# Designing a minibinder against the protein-export chaperone SecB

Target, SecB from Gammaproteobacteria: MKLKLKSTIARKLVLIPSNEVADFENKEDFGFGFSPAFPESESNTFMVIFEAKIKVENTHLLEITYDALFETDEDVNDKFKESCFPEVNAPAIAFPYMRAFISTFLLNAGYEPIMLPSINFSALYNDR

Starting binder: QRYVRAYVVDDSDDPDDELEVELEIRDNLEEGGIEIQEITTADGTTEPWVIRRTYRLSFRRKKR

All structures and outcomes here were computed, and none was confirmed by experiment.

## The paired strand and its flanks

Candidate 1 carried R2I/R52A/R56I/F59R. Binder Arg52 had formed salt bridges with target Asp78 and Glu82, Arg56 had paired with target Glu51, and Phe59 had rested on target Phe30 and Pro117. Once these substitutions were introduced, the design became a much weaker predicted binder. It could not be placed reliably on SecB, perhaps because charge pairing and hydrophobic contact were removed together.

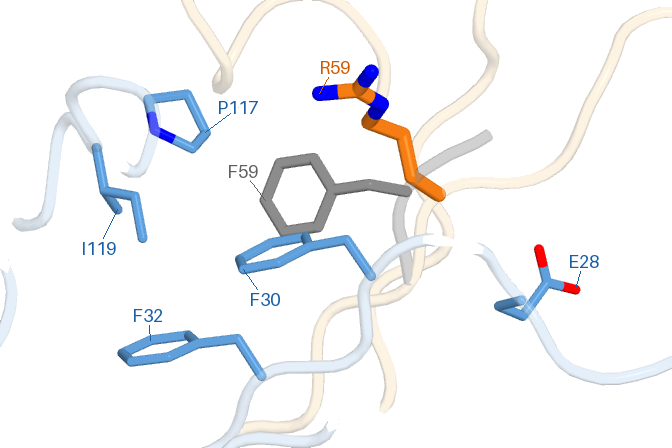
F59R near target Phe30 and Pro117, with the old side chain gray, the new one orange and target residues blue. The close-ups each come from a single predicted structure, whose polar contacts are dashed; some don't hold up in repeat predictions, and the text doesn't count them.

Candidate 2, R5H/Y7W/Y55V/R60P, replaced binder Tyr7 and Tyr55, which both touched target Leu124. These substitutions probably impaired binding, according to the prediction. No dependable complex emerged. Proline may have distorted binder strand 5, which paired with the target's backbone, but its effect was not isolated.

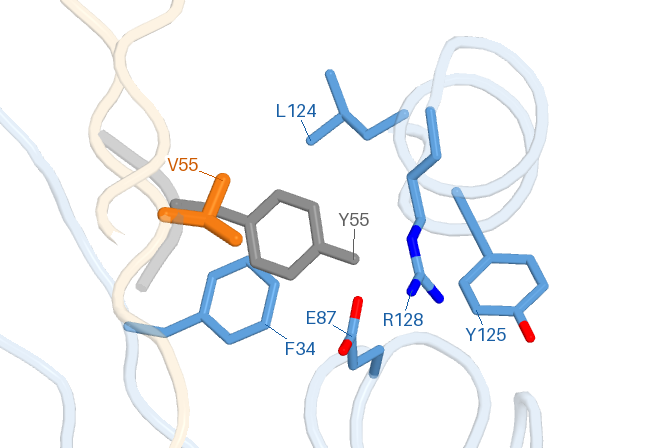
Y55V beside target Phe34, Glu87 and Leu124.

Candidate 3, R2Q/Y7F/L19F/Y55H, changed the same tyrosines and binder Leu19, which lay against target Pro117. In this mutant, predicted binding was diminished. Its placement was too uncertain to reveal a cause, and the starting design remained the current lead.

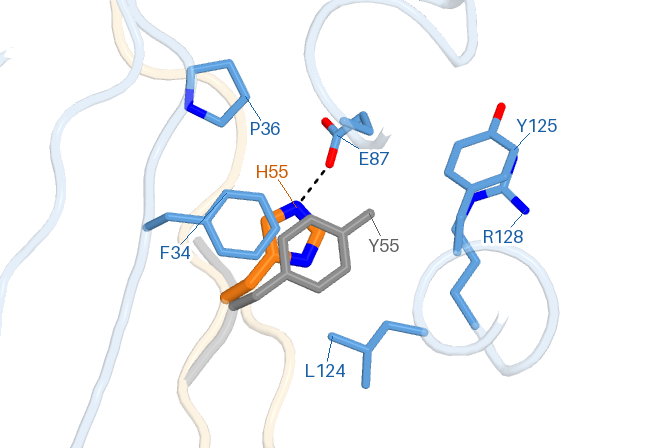
Y55H beside target Phe34, Glu87 and Tyr125.

## The surface around target Met47

Candidate 4 carried D13N/E18V/E47Q/W49F. Of the replaced residues, only Trp49 had made substantial contact, covering target Ala37, Phe38, Pro39, Phe46 and Met47. With these changes, the design became a tighter predicted binder and the current lead. Binder Phe49 kept those partners except Phe46, while Tyr7 lost several contacts. A smaller aromatic ring may have suited this nonpolar patch, although the contacts did not clearly explain the gain.

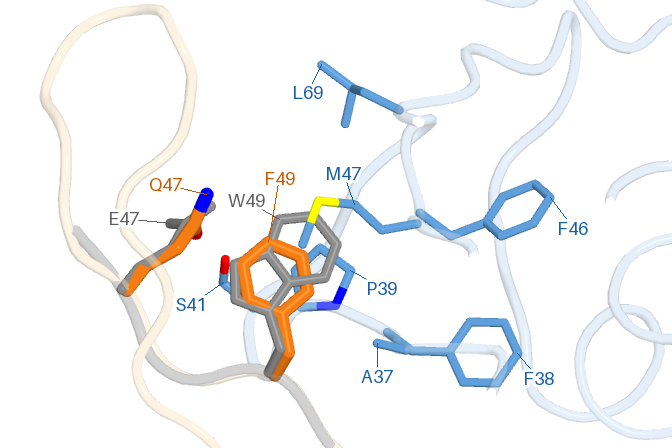
W49F/E47Q near target Ala37, Pro39 and Met47.

Candidate 5, N28L/I34P/T41S, altered binder residues with no lasting hold on SecB. It probably made no appreciable difference to computed binding and was not retained. Ser41 only grazed target Met47, and the other new residues stayed clear. Binder Tyr7 regained its contacts without evident benefit.

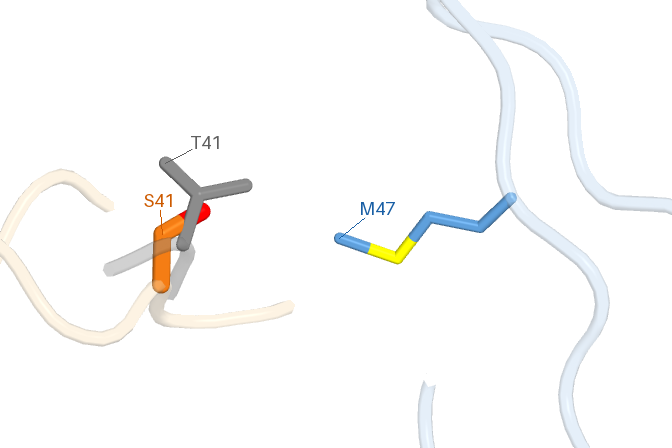
T41S beside target Met47.

Candidate 6 carried I36A/I39R/F49I/F59Y. Binder Ile39 had lain against target Arg11, Met47 and Ile49, while both phenylalanines had covered nonpolar patches. In this mutant, predicted binding was greatly diminished. Arg39 gained a salt bridge to target Asp67 but approached the like charge of target Arg11. Binder Ile49 lost target Phe38 and Pro39, whereas Tyr59 kept the old contacts. Repulsion and poorer packing were plausible causes.

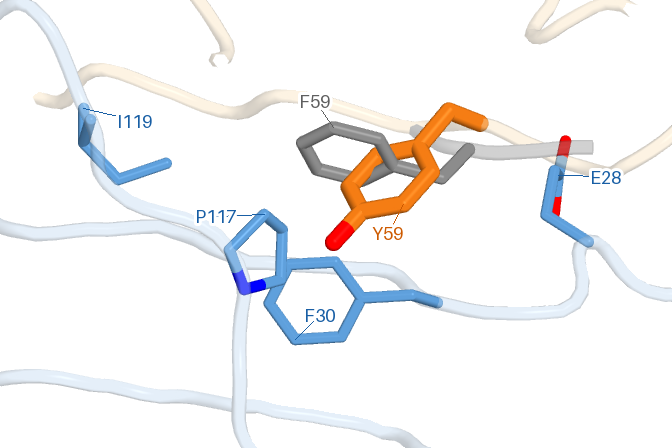
F59Y near target Phe30 and Pro117.

## Along binder strand 5

Candidate 7 carried R5A/Y55H/R61M. Binder Arg5 had formed a salt bridge with target Asp127, and Tyr55 had touched target Phe34, Glu87, Leu124 and Tyr125. Once substituted, the design became a weaker predicted binder. Ala5 made no lasting contact, His55 lost target Leu124 and Tyr125, and Met61 kept a backbone hydrogen bond to target Asp29. The missing salt bridge may have contributed.

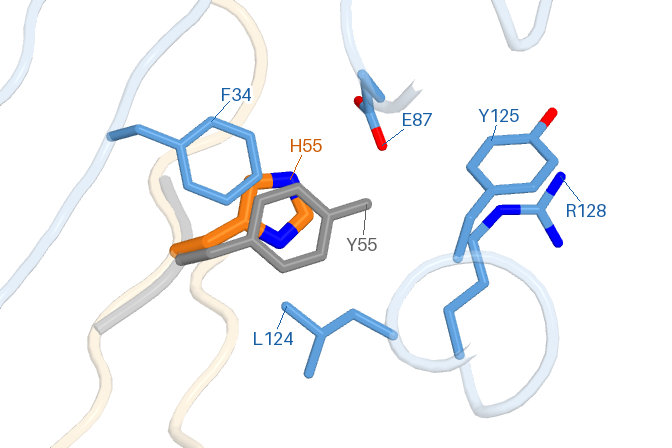
Y55H near target Phe34, Glu87 and Leu124.

Candidate 8, F49E/R52F/L57F, changed binder Phe49 on its nonpolar patch, the salt-bridging Arg52, and Leu57, which nestled against target Phe32, Ile119 and Leu124. The combination was predicted to impair binding severely. No reliable arrangement was found. Putting a carboxylate on a hydrophobic surface while removing a charge pair was probably costly.

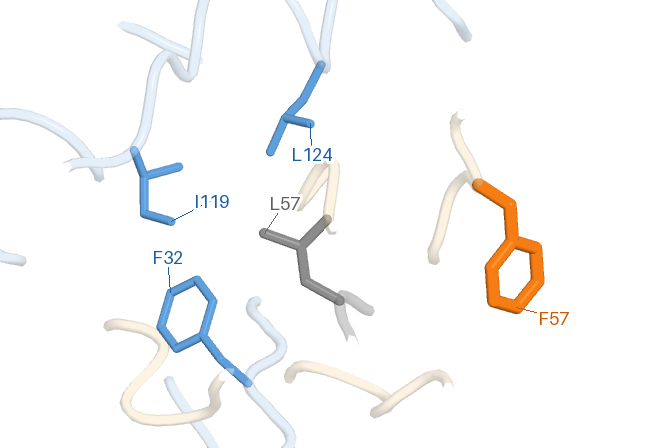
L57F near target Phe32, Ile119 and Leu124, with the variant superimposed on the earlier design's pose.

Candidate 9 carried I25L/I36T/R52K/F59R. Binder Ile25 had touched target Asp127 and Arg128, Arg52 had bridged target Asp78 and Glu82, and Phe59 had covered target Phe30 and Pro117. Modelled binding of this mutant was sharply diminished. Lys52 held only target Glu82, and Arg59 kept its backbone pairing but lost target Pro117. Positive charge alone may have been insufficient at position 52, and unwelcome at 59.

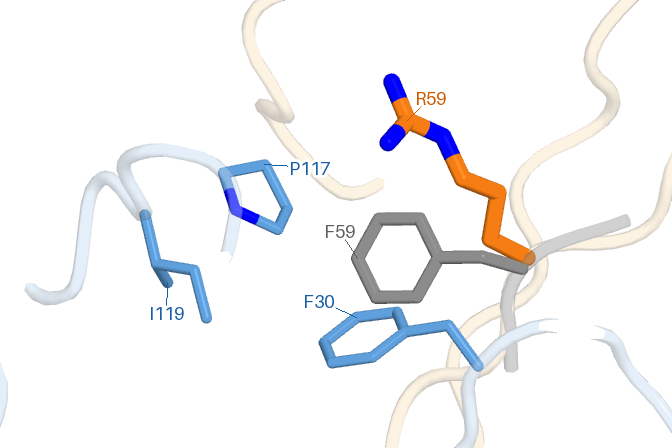
F59R beside target Phe30, Pro117 and Ile119.

Candidate 10 carried Y7R/L23R/P48V/F59I. The old residues had contacted target Asp127, Leu124, Glu40 and Phe30, respectively. With these substitutions, the design became a far weaker predicted binder. Its position on SecB was unresolved. Arginine may have been a poor neighbor for target Leu124, and isoleucine a poor replacement for a flat ring.

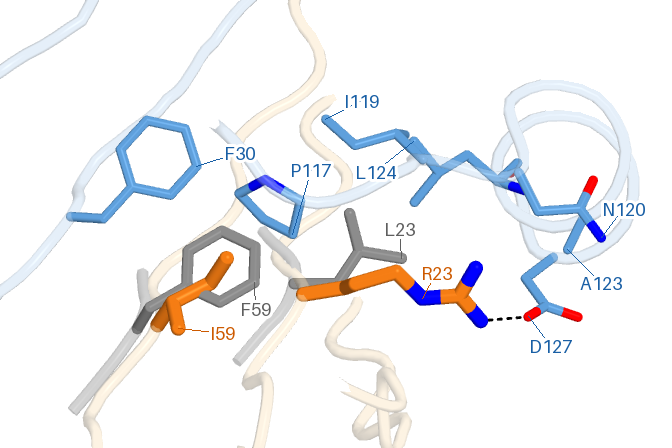
F59I/L23R near target Phe30, Pro117 and Leu124.

Candidate 11 carried R52Y/T54P/L57F. Binder Thr54 had hydrogen-bonded to target Ser35, between the salt-bridging Arg52 and hydrophobic Leu57. The changes probably impaired binding greatly, as computed. No trustworthy complex resulted. Besides the lost charge, proline may have disrupted the strand, since it restricts the backbone and lacks an amide hydrogen.

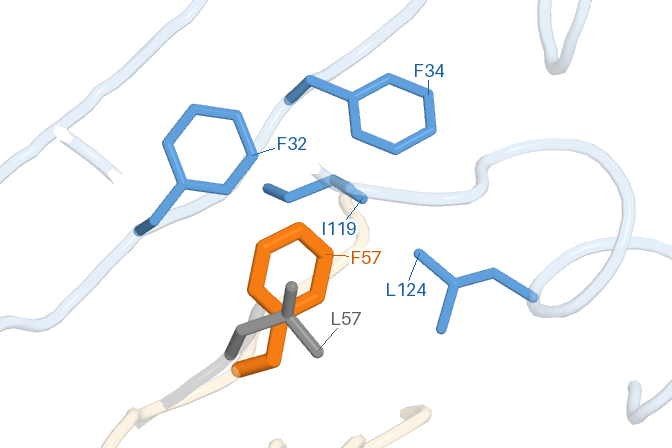
L57F near target Phe32, Phe34 and Ile119.

Candidate 12 carried Q47L/R53Y/R61A. Binder Arg53 had formed a salt bridge with target Glu87, and the backbone of Arg61 had bonded to target Asp29. In this mutant, expected binding was greatly diminished. The binder could not be located with confidence, and loss of the charge pair was one possible reason.

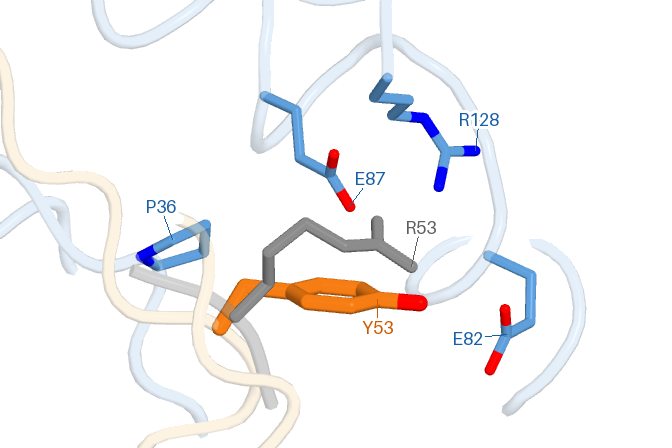
R53Y near target Glu87 and Arg128.

## The target's C-terminal end

Candidate 13 carried R5Y/I25M/A42I. Binder Arg5 had paired with target Asp127, which Ile25 also touched. Once these changes were made, the design became a weaker predicted binder. Tyr5 hydrogen-bonded to that aspartate's backbone, and Met25 touched only target Arg128. A neutral hydrogen bond may not have compensated for the salt bridge.

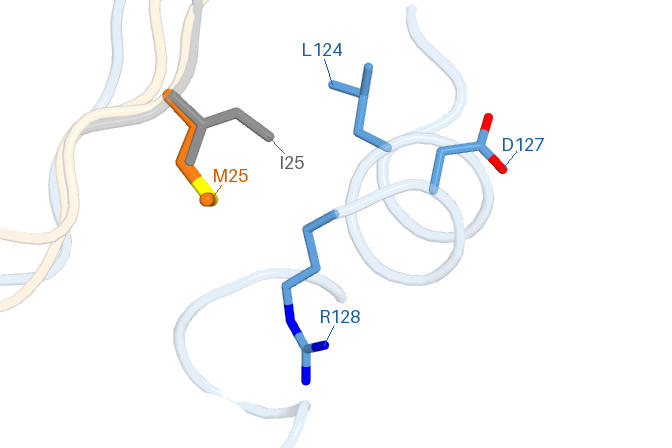
I25M beside target Leu124, Asp127 and Arg128.

Candidate 14 carried I25K/P48A/F49Y/R60L. Binder Ile25 had rested on the target's last residues, and Arg60 had contacted target Asn26 and Glu28. The substitutions were predicted to impair binding. Lys25 hydrogen-bonded to the target's C-terminal backbone, Ala48 and Tyr49 preserved the old contacts, and Leu60 merely brushed target Asp29. The losses at binder position 60 may have outweighed the new bonds.

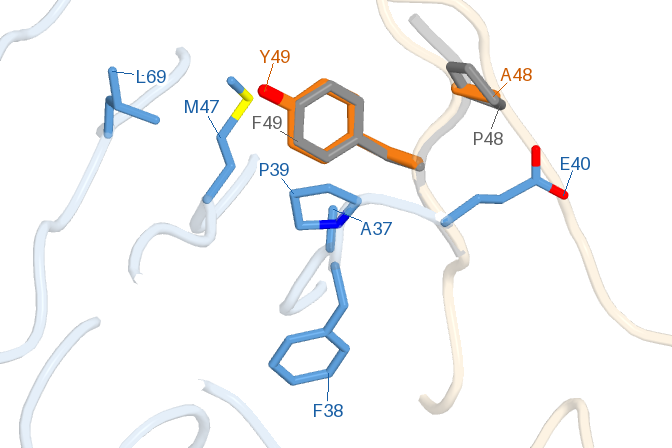
F49Y/P48A near target Phe38, Pro39 and Glu40.

Candidate 15 carried L23M/I25M/Y55N. All the old residues had touched the target's C-terminal region, and Tyr55 had also bonded to target Phe34 and Glu87. In this mutant, predicted binding was roughly preserved, and the current lead stayed. The new residues made little or no contact, while binder Tyr7 and Val9 gained backbone bonds to target Asn120 and Ser118. These may have compensated, suggesting that binder Tyr55 was not indispensable.

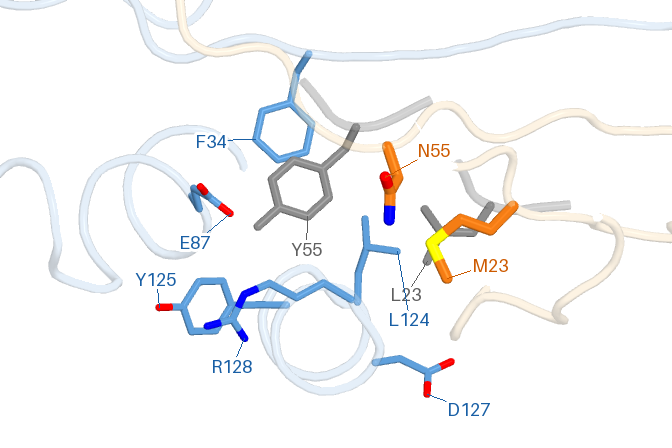
Y55N/L23M near target Phe34, Glu87 and Leu124.

## The binder's loops and adjoining strands

Candidate 16 carried S12P/I34P/L57M. Binder Ser12 and Ile34 had sat in loops without lasting contact, while Leu57 had met target Phe32, Ile119 and Leu124. With these substitutions, the design became a much tighter predicted binder and the current lead. Met57 kept the same partners, Pro34 stayed clear, and Pro12 settled against target Met115 and Pro117. Binder Asn13 also bonded to the backbone of target Met115, and Leu19 reached target Phe30 and Pro117. Pro12 may have steadied its loop, and flexible methionine may have fitted better, but neither was tested alone.

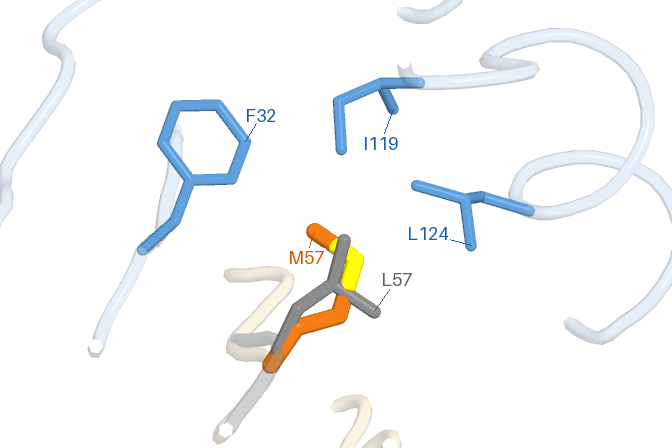
L57M beside target Phe32, Ile119 and Leu124.

Candidate 17 carried L19F/I51A/R52E/R53K. The old residues had contacted target Phe30, Ser35, Asp78 and Glu87, respectively. The combination probably impaired binding severely, judging by the prediction. Of those contacts, only the salt bridge at binder position 53 survived, and the Pro12 loop also let go. Glutamate at binder position 52 was likely ill suited to the nearby acidic target residues.

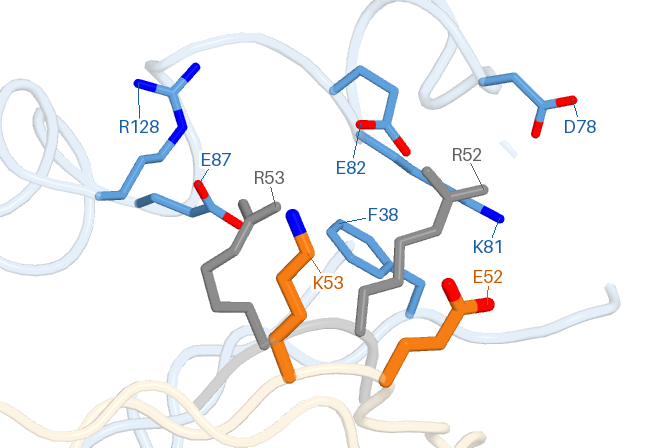
R53K/R52E near target Asp78, Glu82 and Glu87.

Candidate 18 carried R2M/I25T/R53Y/R60L. Binder Arg2 and Ile25 had contacted target Arg128, Arg53 had paired with target Glu87, and Arg60 had bonded to target Asn26. Computed binding of this mutant was greatly diminished. No secure placement emerged, possibly because several polar anchors were removed at once.

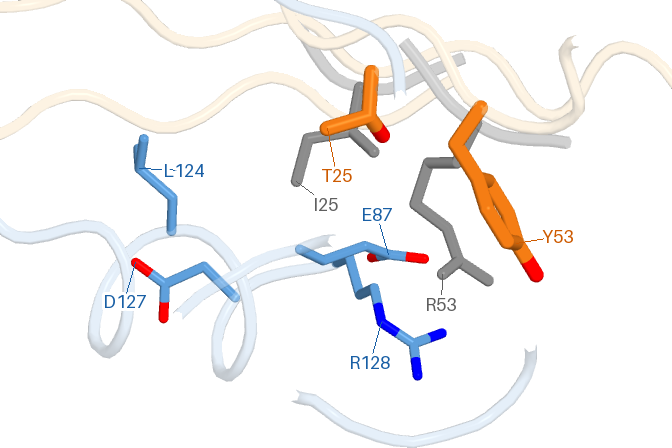
R53Y/I25T near target Glu87, Asp127 and Arg128.

Candidate 19 carried E22L/T41S/R52I. Binder Glu22 and Thr41 had made little or no contact, whereas Arg52 had lain against target Phe38 and Lys81 and paired with target Asp78. Once substituted, the design became a far weaker predicted binder. Ile52 only skimmed target Lys81, and binder Arg5 and Pro12 lost contacts too. Because Leu22 stayed clear and T41S had been tolerated in candidate 5, R52I was the likeliest cause.

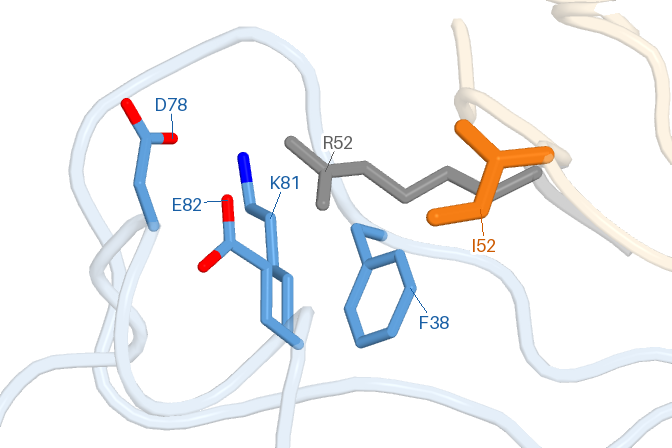
R52I near target Phe38, Asp78 and Lys81.

## The interface as a whole

Candidate 16 was the best design overall, combining D13N/E18V/E47Q/W49F with S12P/I34P/L57M. Its interface was modelled confidently, and its predicted binding was far better than that of the starting design.

Final binder: QRYVRAYVVDDPNDPDDVLEVELEIRDNLEEGGPEIQEITTADGTTQPFVIRRTYRMSFRRKKR

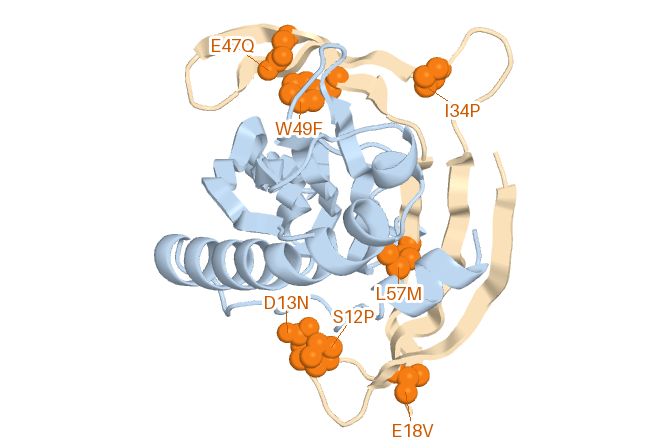
The final complex, with the target pale blue, the binder pale orange and side chains that differ from the start as orange spheres.

The predictions favored a binder whose strands 4 and 5 paired with the target's backbone between Asp29 and Glu40, supported by hydrophobic side chains. Binder Phe49 covered the patch around target Pro39 and Met47, with binder Ile39 alongside. Met57 met target Phe32, Ile119 and Leu124, while Phe59, Leu19 and Pro12 gathered around target Pro117. Arginines at binder positions 52, 53 and 5 matched target Asp78, Glu87 and Asp127, respectively.

Every candidate that replaced binder Arg52, Arg53 or Phe59 fared far worse in prediction, even with a conservative replacement, although no substitution was tested alone. The predictions also disfavored combinations that put charge at hydrophobic binder positions 23, 39 or 49, phenylalanine at 57, or proline within strand 5.